Client: What stands out at this site on the target, an alpha/beta fold hydrolase from a Flavobacteriales bacterium?

Consultant: A loop tyrosine, which two helices of the starting 78-residue minibinder meet. All structures and binding effects here come from computation rather than measurement.

Client: The target sequence is: MSSSRNEADPSEHEGFVQIPLQARYYTLGTSVEDSQAILLCLHGYGQLARYFLRKFDSAVGHGIHVVVPEGLHRFYLSGNEGRVGASWMTKEARAIDIQNYCVYLDHVMDQVLEGRDKRIIVLGFSQGAATAGRWIQHTARSVSDLILWAGMFPHDVDLSADASFWSEVDFHSVLGTDDPYIDDERLNAHRQPFTQAGLSMSHMEFKGAHTIEPEALNKLLDRILSH

The starting binder is: MDPSDLNNEEMLKFSYEQLLAQAESSGDTASAEKLRALYASGTEKGKKVIRKAHASYFLDLYPTETRSLPEILEEFAK

A model of the two together, with the target as the first chain:
């Protein structure tokens, strides 16, 4: 097959346009005003926010306001029908997707907080872990804690270049002992950037696979919120 | 049903279907045939390759954001 369709066509032009978009999020728990903290929870690839929200049912007993935004890209999980999931990004035009979800998450937090000053804890699950790290770098808001749950800090964010900024964030890693996506290569890639930047990260394991386990979550939140 | 509670076999099937769709949409018949053979084998090595390729290509869980699907499959099949 010829590769002639790979070369640039001088008549081809790529355009970009900004459009208004309605995006959805869910909340749960203590009202913003009465809460001791906001827990912003970013789901993984192929999840919907409403179902992901259920993982936090018991966590609301900590006096927190839980916020679960939905990734902007919904798709059928299999073929062209049936169950639907959402994604924060793909490899296609990833820079645009990253820029868009960072702006989107700022808008969600602006709407939720209504000008109030609250402690913000971010939990990123799987794909959502990289989303969380990129948003924290982007936002003008202060984030006290980042929970990396079955996911990695984004590879494209250089912790060492901004170590003084990142030293203001407490990092927490949570992994299932039976998670099929975890191996020694990933664990090394997970830990090494923090060591190289002189940043510490707490670690918790639970018996389970690629999921959020409520007992582990509640134990971690007890620790975070006692501080 | 909560999609975040897919068991490991359901997640493996999802991973396989997403990778296969990507290979077919790009006309990459070699990767599509490799994926079909890996999934059909039922071996633990084949499952691991599918999971790692899916995590790398779709989940942003490995530093491989510039590699093509054939490159990812070859690297993880070593």
């Amino acid at each position: 097959m010829s590769s002639s369709r790979n070369e640039a066509d001088p008549s081809e032009h790529e355009g970009f346009v900004q459009i208004p978009l309605q995006a959805r999020y869910y909340t749960l728990g203590t009202s913003v005003e009465d809460s001791q903290a906001i827990l912003l929870c970013l789901h993984g690839y192929g999840q919907l926010a409403r179902y992901f929200l259920r993982k936090f049912d018991s966590a609301v007993g900590h006096g927190i306001h839980v916020v679960v935004p939905e990734g902007l890209h919904r798709f059928y999980l299999s073929g062209n029908e049936g169950r639907v999931g959402a994604s924060w990004m793909t490899k296609e035009a990833r820079a645009i997707d990253i820029q868009n979800y960072c702006v989107y998450l700022d808008h969600v937090m602006d709407q939720v907080l209504e000008g109030r000053d609250k402690r913000i804890i971010v939990l990123g699950f799987s794909q959502g872990a990289a989303t969380a790290g990129r948003w924290i770098q982007h936002t003008a808001r202060s984030v006290s804690d980042l929970i990396l749950w079955a996911g990695m800090f984004p590879h494209d964010v250089d912790l060492s270049a901004d170590a003084s900024f990142w030293s203001e964030v407490d990092f927490h890693s949570v992994l299932g002992t039976d998670d099929p996506y975890i191996d020694d290569e990933r664990l090394n890639a997970h830990r090494q950037p923090f060591t190289q930047a002189g940043l510490s990260m707490s670690h918790m394991e639970f018996k389970g696979a690629h999921t959020i386990e409520p007992e582990a979550l509640n134990k971690l939140l007890d620790r975070i919120l006692s501080h | 049903m909560d999609p975040s509670d897919l068991n490991n076999e359901e997640m493996l099937k999802f991973s396989y279907e997403q990778l296969l769709a990507q290979a077919e949409s790009s006309g990459d018949t070699a990767s599509a045939e490799k994926l079909r053979a890996l999934y059909a084998s039922g071996t633990e090595k084949g499952k691991k390759v599918i999971r790692k390729a899916h995590a790398s290509y779709f989940l942003d869980l490995y530093p491989t954001e510039t590699r093509s699907l054939p490159e990812i499959l070859e690297e993880f099949a070593k």

Consultant: That tyrosine is the target's Y181. Mutations are always in the binder, and the partners they touch belong to the target. Each variant is built on the current lead and compared with it.

Client: Consider T66E, at a loop threonine that only grazes K91. Does it raise, lower, or preserve predicted binding?

Consultant: Raises it greatly, making this the current lead. The glutamate also only grazes K91, so direct contacts don't explain the gain. Its charge may suit the target's nearby K91 and R94.

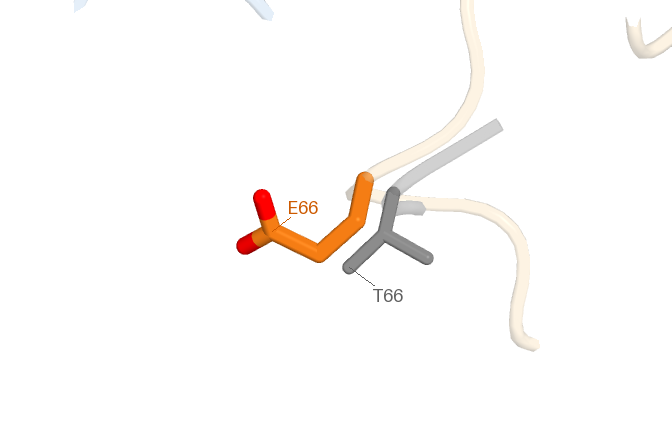
T66E, with no target residue near enough to draw; close-ups show old side chains in gray, new ones in orange and target residues in blue. Here and below, any dashes link polar atoms that lie close in one sampled model; only those that persist from model to model count as bonds in the text.

Client: D5 forms a salt bridge with the target's K55, Q18 hydrogen-bonds to Y45 and the L77 backbone, L59 lies against Y45 and Y181, and Y62 against R186. Up, down, or flat: predicted binding after D5N, Q18T, L59I and Y62E?

Consultant: Far down. The binder shifts, N5 makes only a hydrogen bond to K55, T18 loses both hydrogen bonds, I59 trades Y45 for S126, and E62 moves to H155. Weakening several anchors probably adds up, but no single mutation can be blamed.

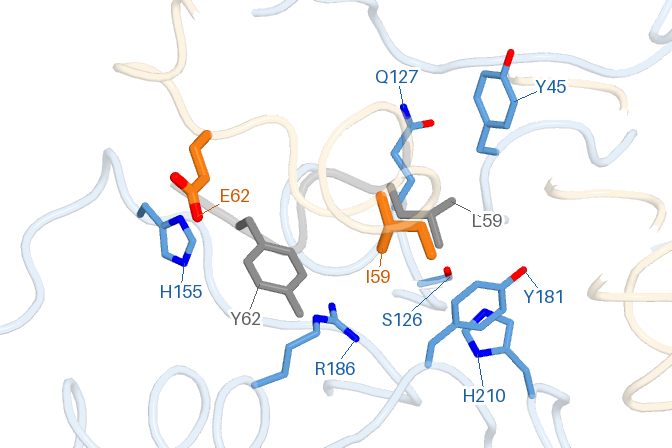
L59I and Y62E among the target's Y45, S126, H155, Y181 and R186.

Client: D60 touches A130 and forms a salt bridge with R134. I'd like to know whether D60P tends to improve or spoil modelled binding.

Consultant: It tends to spoil it badly. No reliable bound arrangement emerges. Proline's ring restricts the backbone, which may stop this loop from following the target's surface.

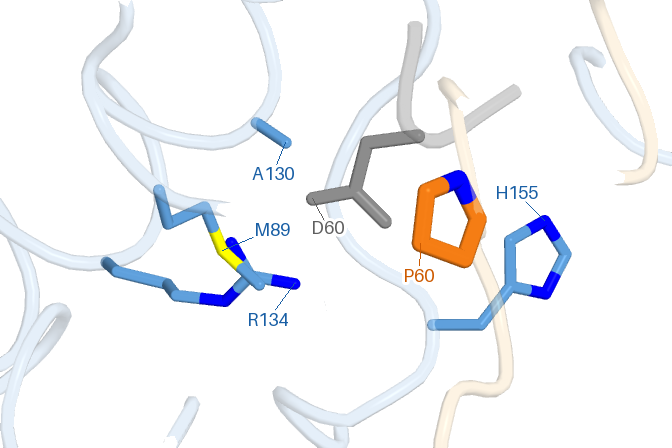
D60P near the target's M89, A130, R134 and H155.

Client: D2 only brushes the target's Y51 and R83. Can you tell me whether D2V improves or worsens predicted binding?

Consultant: Worsens it considerably. Valine settles against Y51, while the binder's R67 loses its backbone hydrogen bond to K91. Losing a negative charge near R83 may matter, though the contacts offer little explanation.

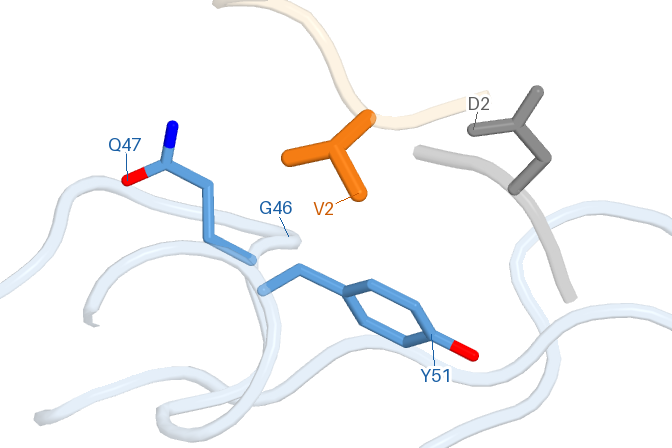
D2V beside the target's G46, Q47 and Y51, with the old binder laid onto the new pose.

Client: Consider F14Y, L59M, D60Y and E66T together. F14 rests on Y45 and L77, L59 on Y45 and Y181, D60 meets A130 and R134, and E66 grazes K91. Is predicted binding raised, lowered, or preserved?

Consultant: Lowered sharply. Y14 loses Y45, M59 adds H210, and Y60 leaves R134 for M89, K91 and Q127. T66 still grazes K91. Undoing the earlier gain at 66 plausibly contributes, but the effects can't be separated.

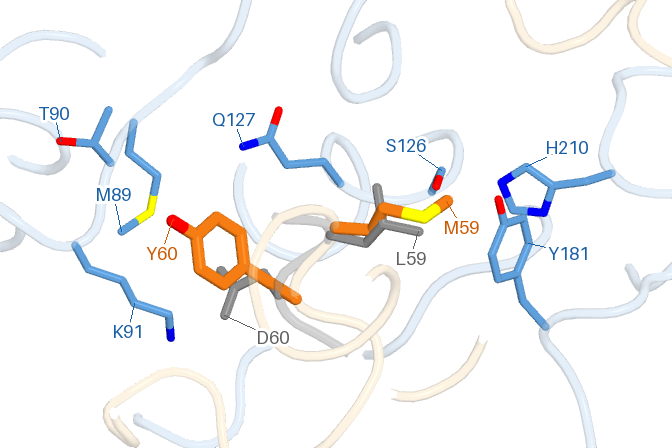
L59M and D60Y among the target's M89, K91, Q127, Y181 and H210.

Client: M11 touches P180, Y181 and H210, and its backbone hydrogen-bonds to Y181. Up, down, or flat in the predictions after M11F?

Consultant: Down. Phenylalanine keeps Y181 and H210 but loses P180 and the hydrogen bond, and the binder's H54 comes away from Y45 and Y181. A bulky, purely nonpolar ring may fit poorly here.

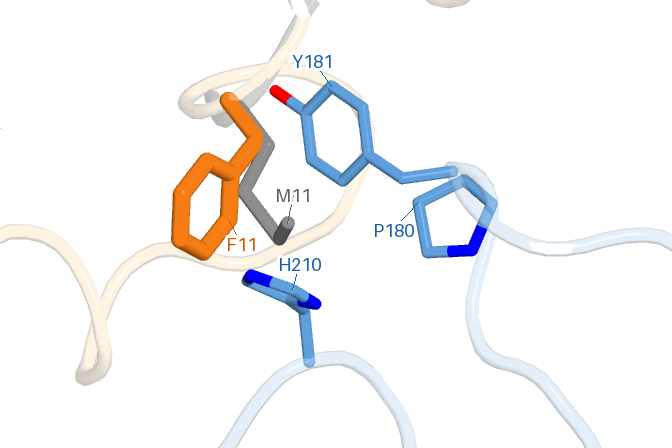
M11F beside the target's P180, Y181 and H210.

Client: Does F14I, replacing the ring that rests on Y45 and L77, tend to improve or spoil predicted binding?

Consultant: It spoils it severely. Isoleucine reaches only L77, and the binder's S15 and Q18 lose hydrogen bonds to Y181 and L77. The ring's contact with Y45 probably helps seat the whole first helix.

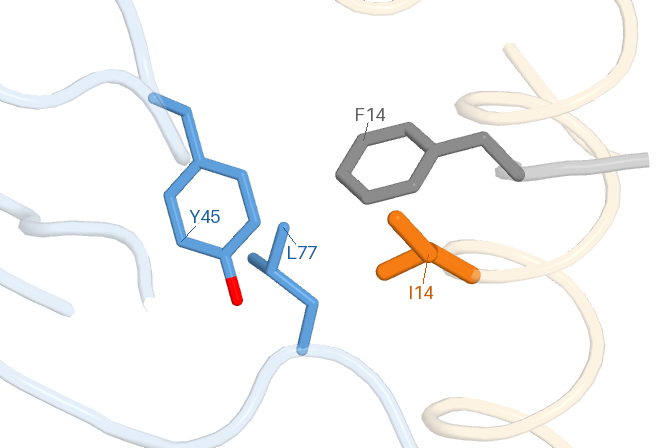
F14I with the target's Y45 and L77.

Client: E65 touches R94 and hydrogen-bonds to K91 through its backbone. Can you tell me whether E65Y is expected to improve or worsen binding?

Consultant: Improve it, and this becomes the current lead. Tyrosine keeps both contacts and adds H155, while the binder's L61 gains S126 and I182. Spanning R94 and H155 may steady the loop.

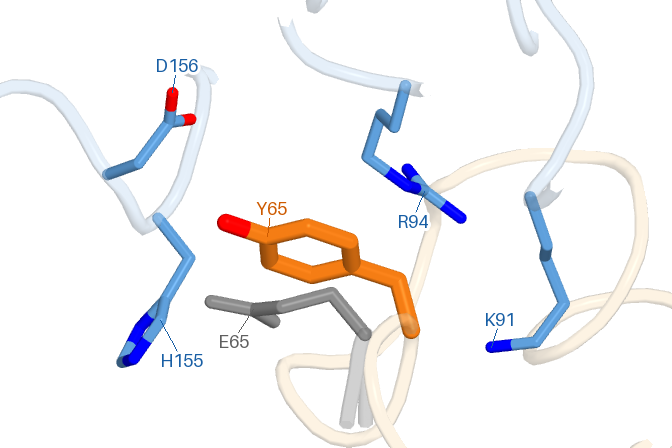
E65Y among the target's K91, R94, H155 and D156.

Client: Consider M11H, A53V, D60G and R67M. M11 now touches P180 and H210, and A53 has no lasting partner. D60 touches M89 and A130 and pairs with R94 and R134, while R67's backbone bonds to K91. Do they raise, lower, or preserve predicted binding?

Consultant: They roughly preserve it, so the current lead stays. H11 adds a hydrogen bond to Y181, M67 keeps the backbone bond, and neither V53 nor G60 holds a partner. The binder's Y65 and E66 pick up R134 and R94, perhaps compensating, so D60's salt bridges seem replaceable.

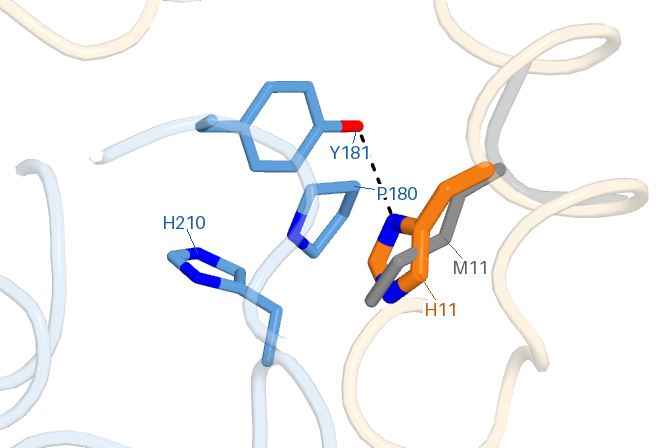
M11H beside the target's P180, Y181 and H210.

Client: Up, down, or flat: modelled binding after R67E alone, at that residue whose backbone bonds to K91?

Consultant: Steeply down. The bond survives, but the binder's L61 loses M152 and I182. Since methionine was tolerated in the previous combination, the added negative charge may be unsettling an already acidic loop.

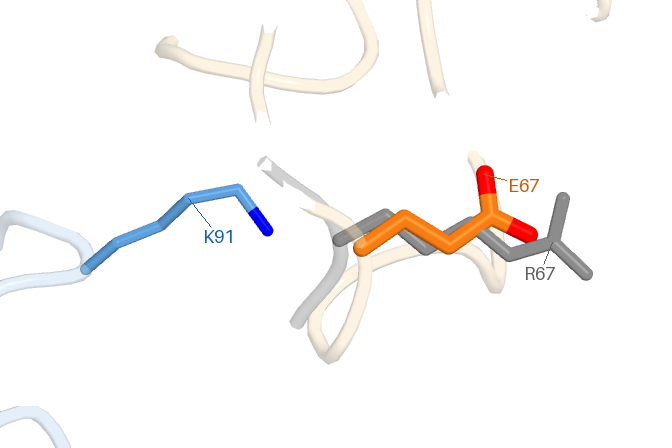
R67E with the target's K91.

Client: M11 touches P180 and H210, the binder's R51 touches P180 and Y181, and H54 touches Y45. Y65 meets K91, R94 and H155. Do M11R, R51Q, H54F and Y65E tend to improve or spoil predicted binding?

Consultant: They improve it, and all four enter the current lead. R11 adds Y181 and a hydrogen bond to the H210 backbone, Q51 keeps both partners, and F54 spans Y45 and Y181. E65 keeps its partners, now hydrogen-bonding to H155. Fuller packing on the two tyrosines may help, though no mutation earns individual credit.

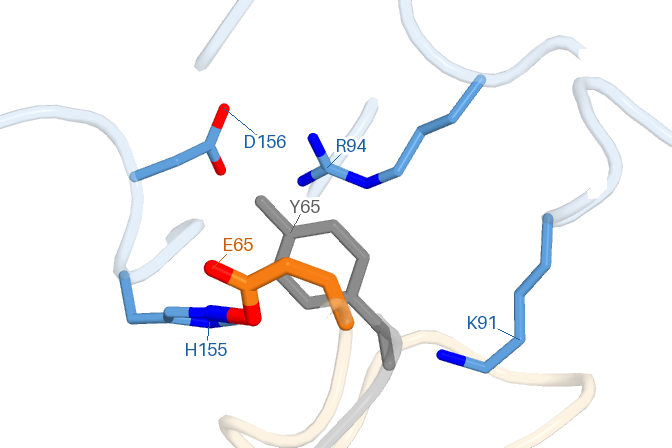
Y65E among the target's K91, R94, H155 and D156.

Client: Can you tell me whether R11K improves or worsens predicted binding, given arginine's contacts with P180, Y181 and H210?

Consultant: Neither; it looks neutral, and R11 stays. Lysine touches only H210, without the hydrogen bond, so arginine's extra contacts appear dispensable.

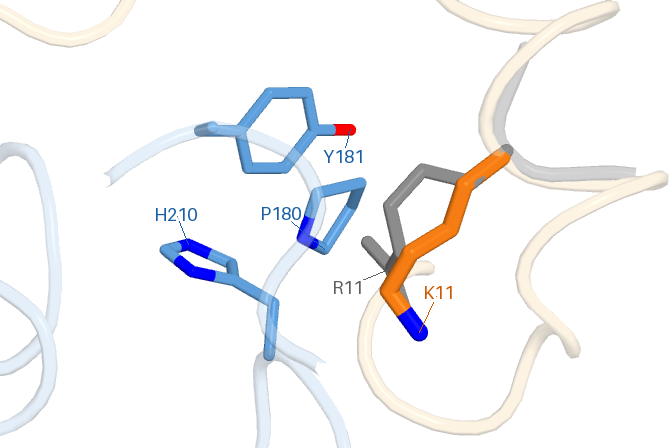
R11K beside the target's P180, Y181 and H210.

Client: Consider S4G. Serine hydrogen-bonds to Q47, touches F125 and T211, and bonds to T211 through its backbone. Does the mutation raise, lower, or preserve expected binding?

Consultant: Preserves it, more or less, and S4 stays. Glycine retains only the backbone bond, suggesting that the serine side chain contributes little.

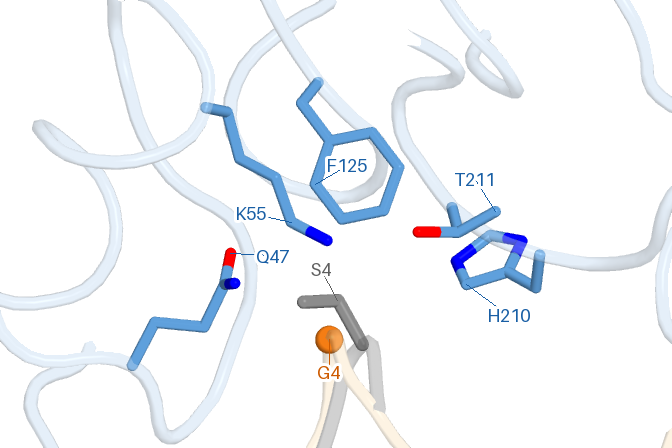
S4G among the target's Q47, F125 and T211.

Client: N8 touches P180 and bonds to the D178 backbone, L59 lies on both tyrosines, E65 meets K91, R94 and H155, and I72 skims K91. Up, down, or flat: predicted binding after N8Y, L59Y, E65D and I72L?

Consultant: Down a long way. Y8 loses the hydrogen bond, D65 only skims K91, and L72 has no lasting partner. Y59 adds H210, but the binder's F58 loses its bond to Q127, and L61 loses M152 and I182. Crowding at 59 and shorter reach at 65 are both plausible causes.

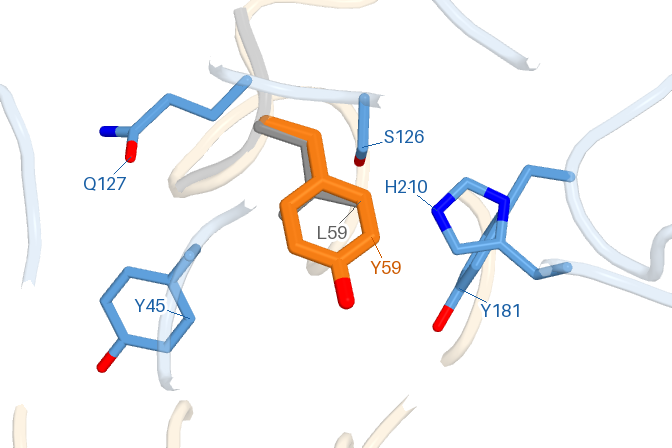
L59Y among the target's Y45, Q127, Y181 and H210.

Client: F14 still rests on Y45 and L77. In this current lead, does F14I tend to improve or spoil modelled binding?

Consultant: It spoils it heavily again. Isoleucine now loses both partners and merely brushes R83. Even with the binder's F54 on Y45, a shorter, branched side chain apparently can't replace this ring.

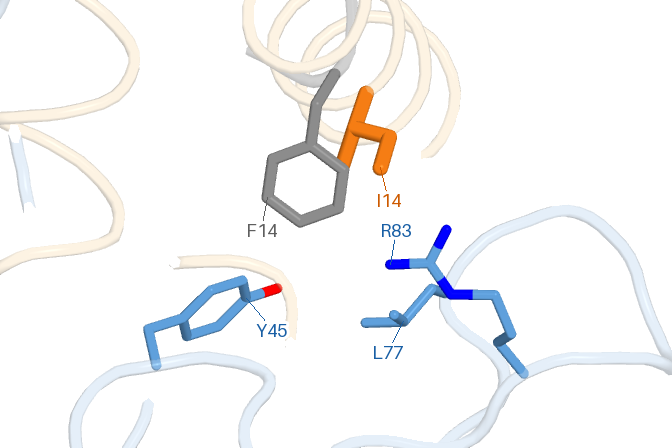
F14I with the target's Y45, L77 and R83.

Client: M1's backbone bonds to R83, the binder's K52 pairs with D183, A55 sits on Y181, and E65 meets K91, R94 and H155. Can you tell me whether M1A, K52Y, A55P and E65M improve or worsen predicted binding?

Consultant: They worsen it greatly. The binder shifts, and A1, P55 and M65 hold no steady contacts. Y52 lies against D183 and R186 without a salt bridge. Proline may distort the helix facing Y181, though it isn't tested alone.

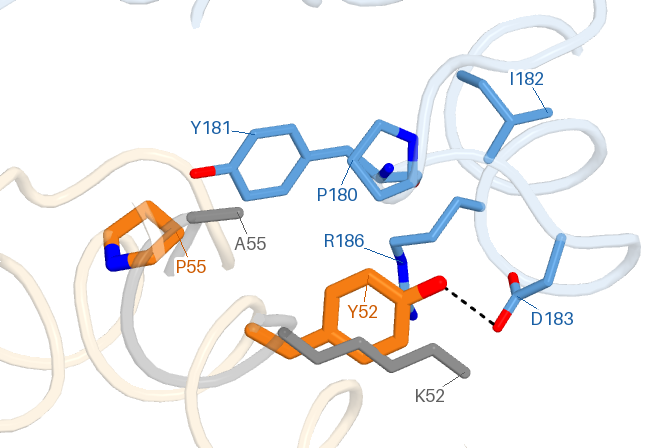
K52Y and A55P near the target's Y181, D183 and R186.

Client: Consider T64Q, where threonine's backbone hydrogen-bonds to K91. Does it raise, lower, or preserve predicted binding?

Consultant: Lowers it. Glutamine loses that bond and only grazes H155, while the binder's F58, L61 and Y62 lose hydrogen bonds to Q127, R186 and Y181. Threonine probably helps hold the loop's shape.

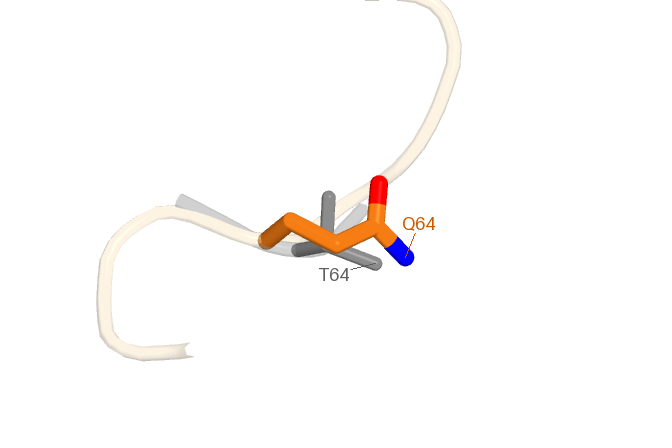
T64Q, with no target residue close enough to draw.

Client: Which design comes out best overall?

Consultant: The one carrying M11R, R51Q, H54F and T66E, with position 65 back at glutamate. It is predicted to bind far better than the start, with a confidently modelled interface.

Its sequence is: MDPSDLNNEERLKFSYEQLLAQAESSGDTASAEKLRALYASGTEKGKKVIQKAFASYFLDLYPTEERSLPEILEEFAK

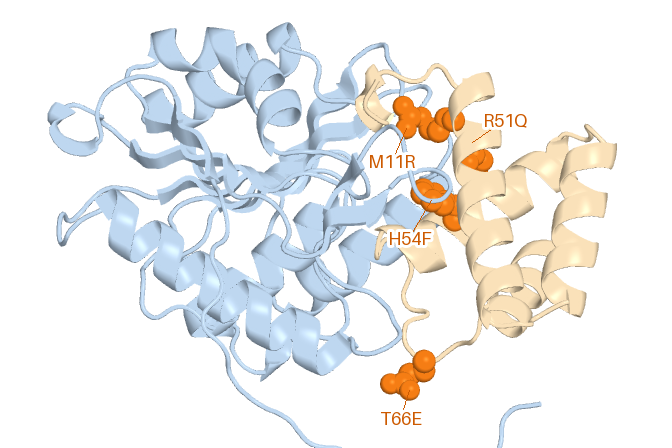
The final complex, with the target pale blue, the binder pale orange and side chains that differ from the start as orange spheres.

Client: What does this target want from a binder?

Consultant: The predictions favor nonpolar packing around its Y45 and Y181. The binder's F14 has the clearest support, alongside F54, A55, F58 and L59, with S15 and Q18 supplying hydrogen bonds. Position 11 accepts arginine or lysine, and the side chain at 4 matters little.

Along the target's K91, R94 and H155, they favor a binder loop that keeps its backbone hydrogen bonds, with threonine at 64, glutamate at 66, and tyrosine or glutamate at 65 able to reach H155. Beside these, L61 should stay against the target's M152 and I182.

They disfavor valine at 2, phenylalanine at 11, isoleucine at 14, proline at 60, glutamine at 64 and glutamate at 67. Replacements at 55 and 59 fare badly only in combinations, so that warning is less certain.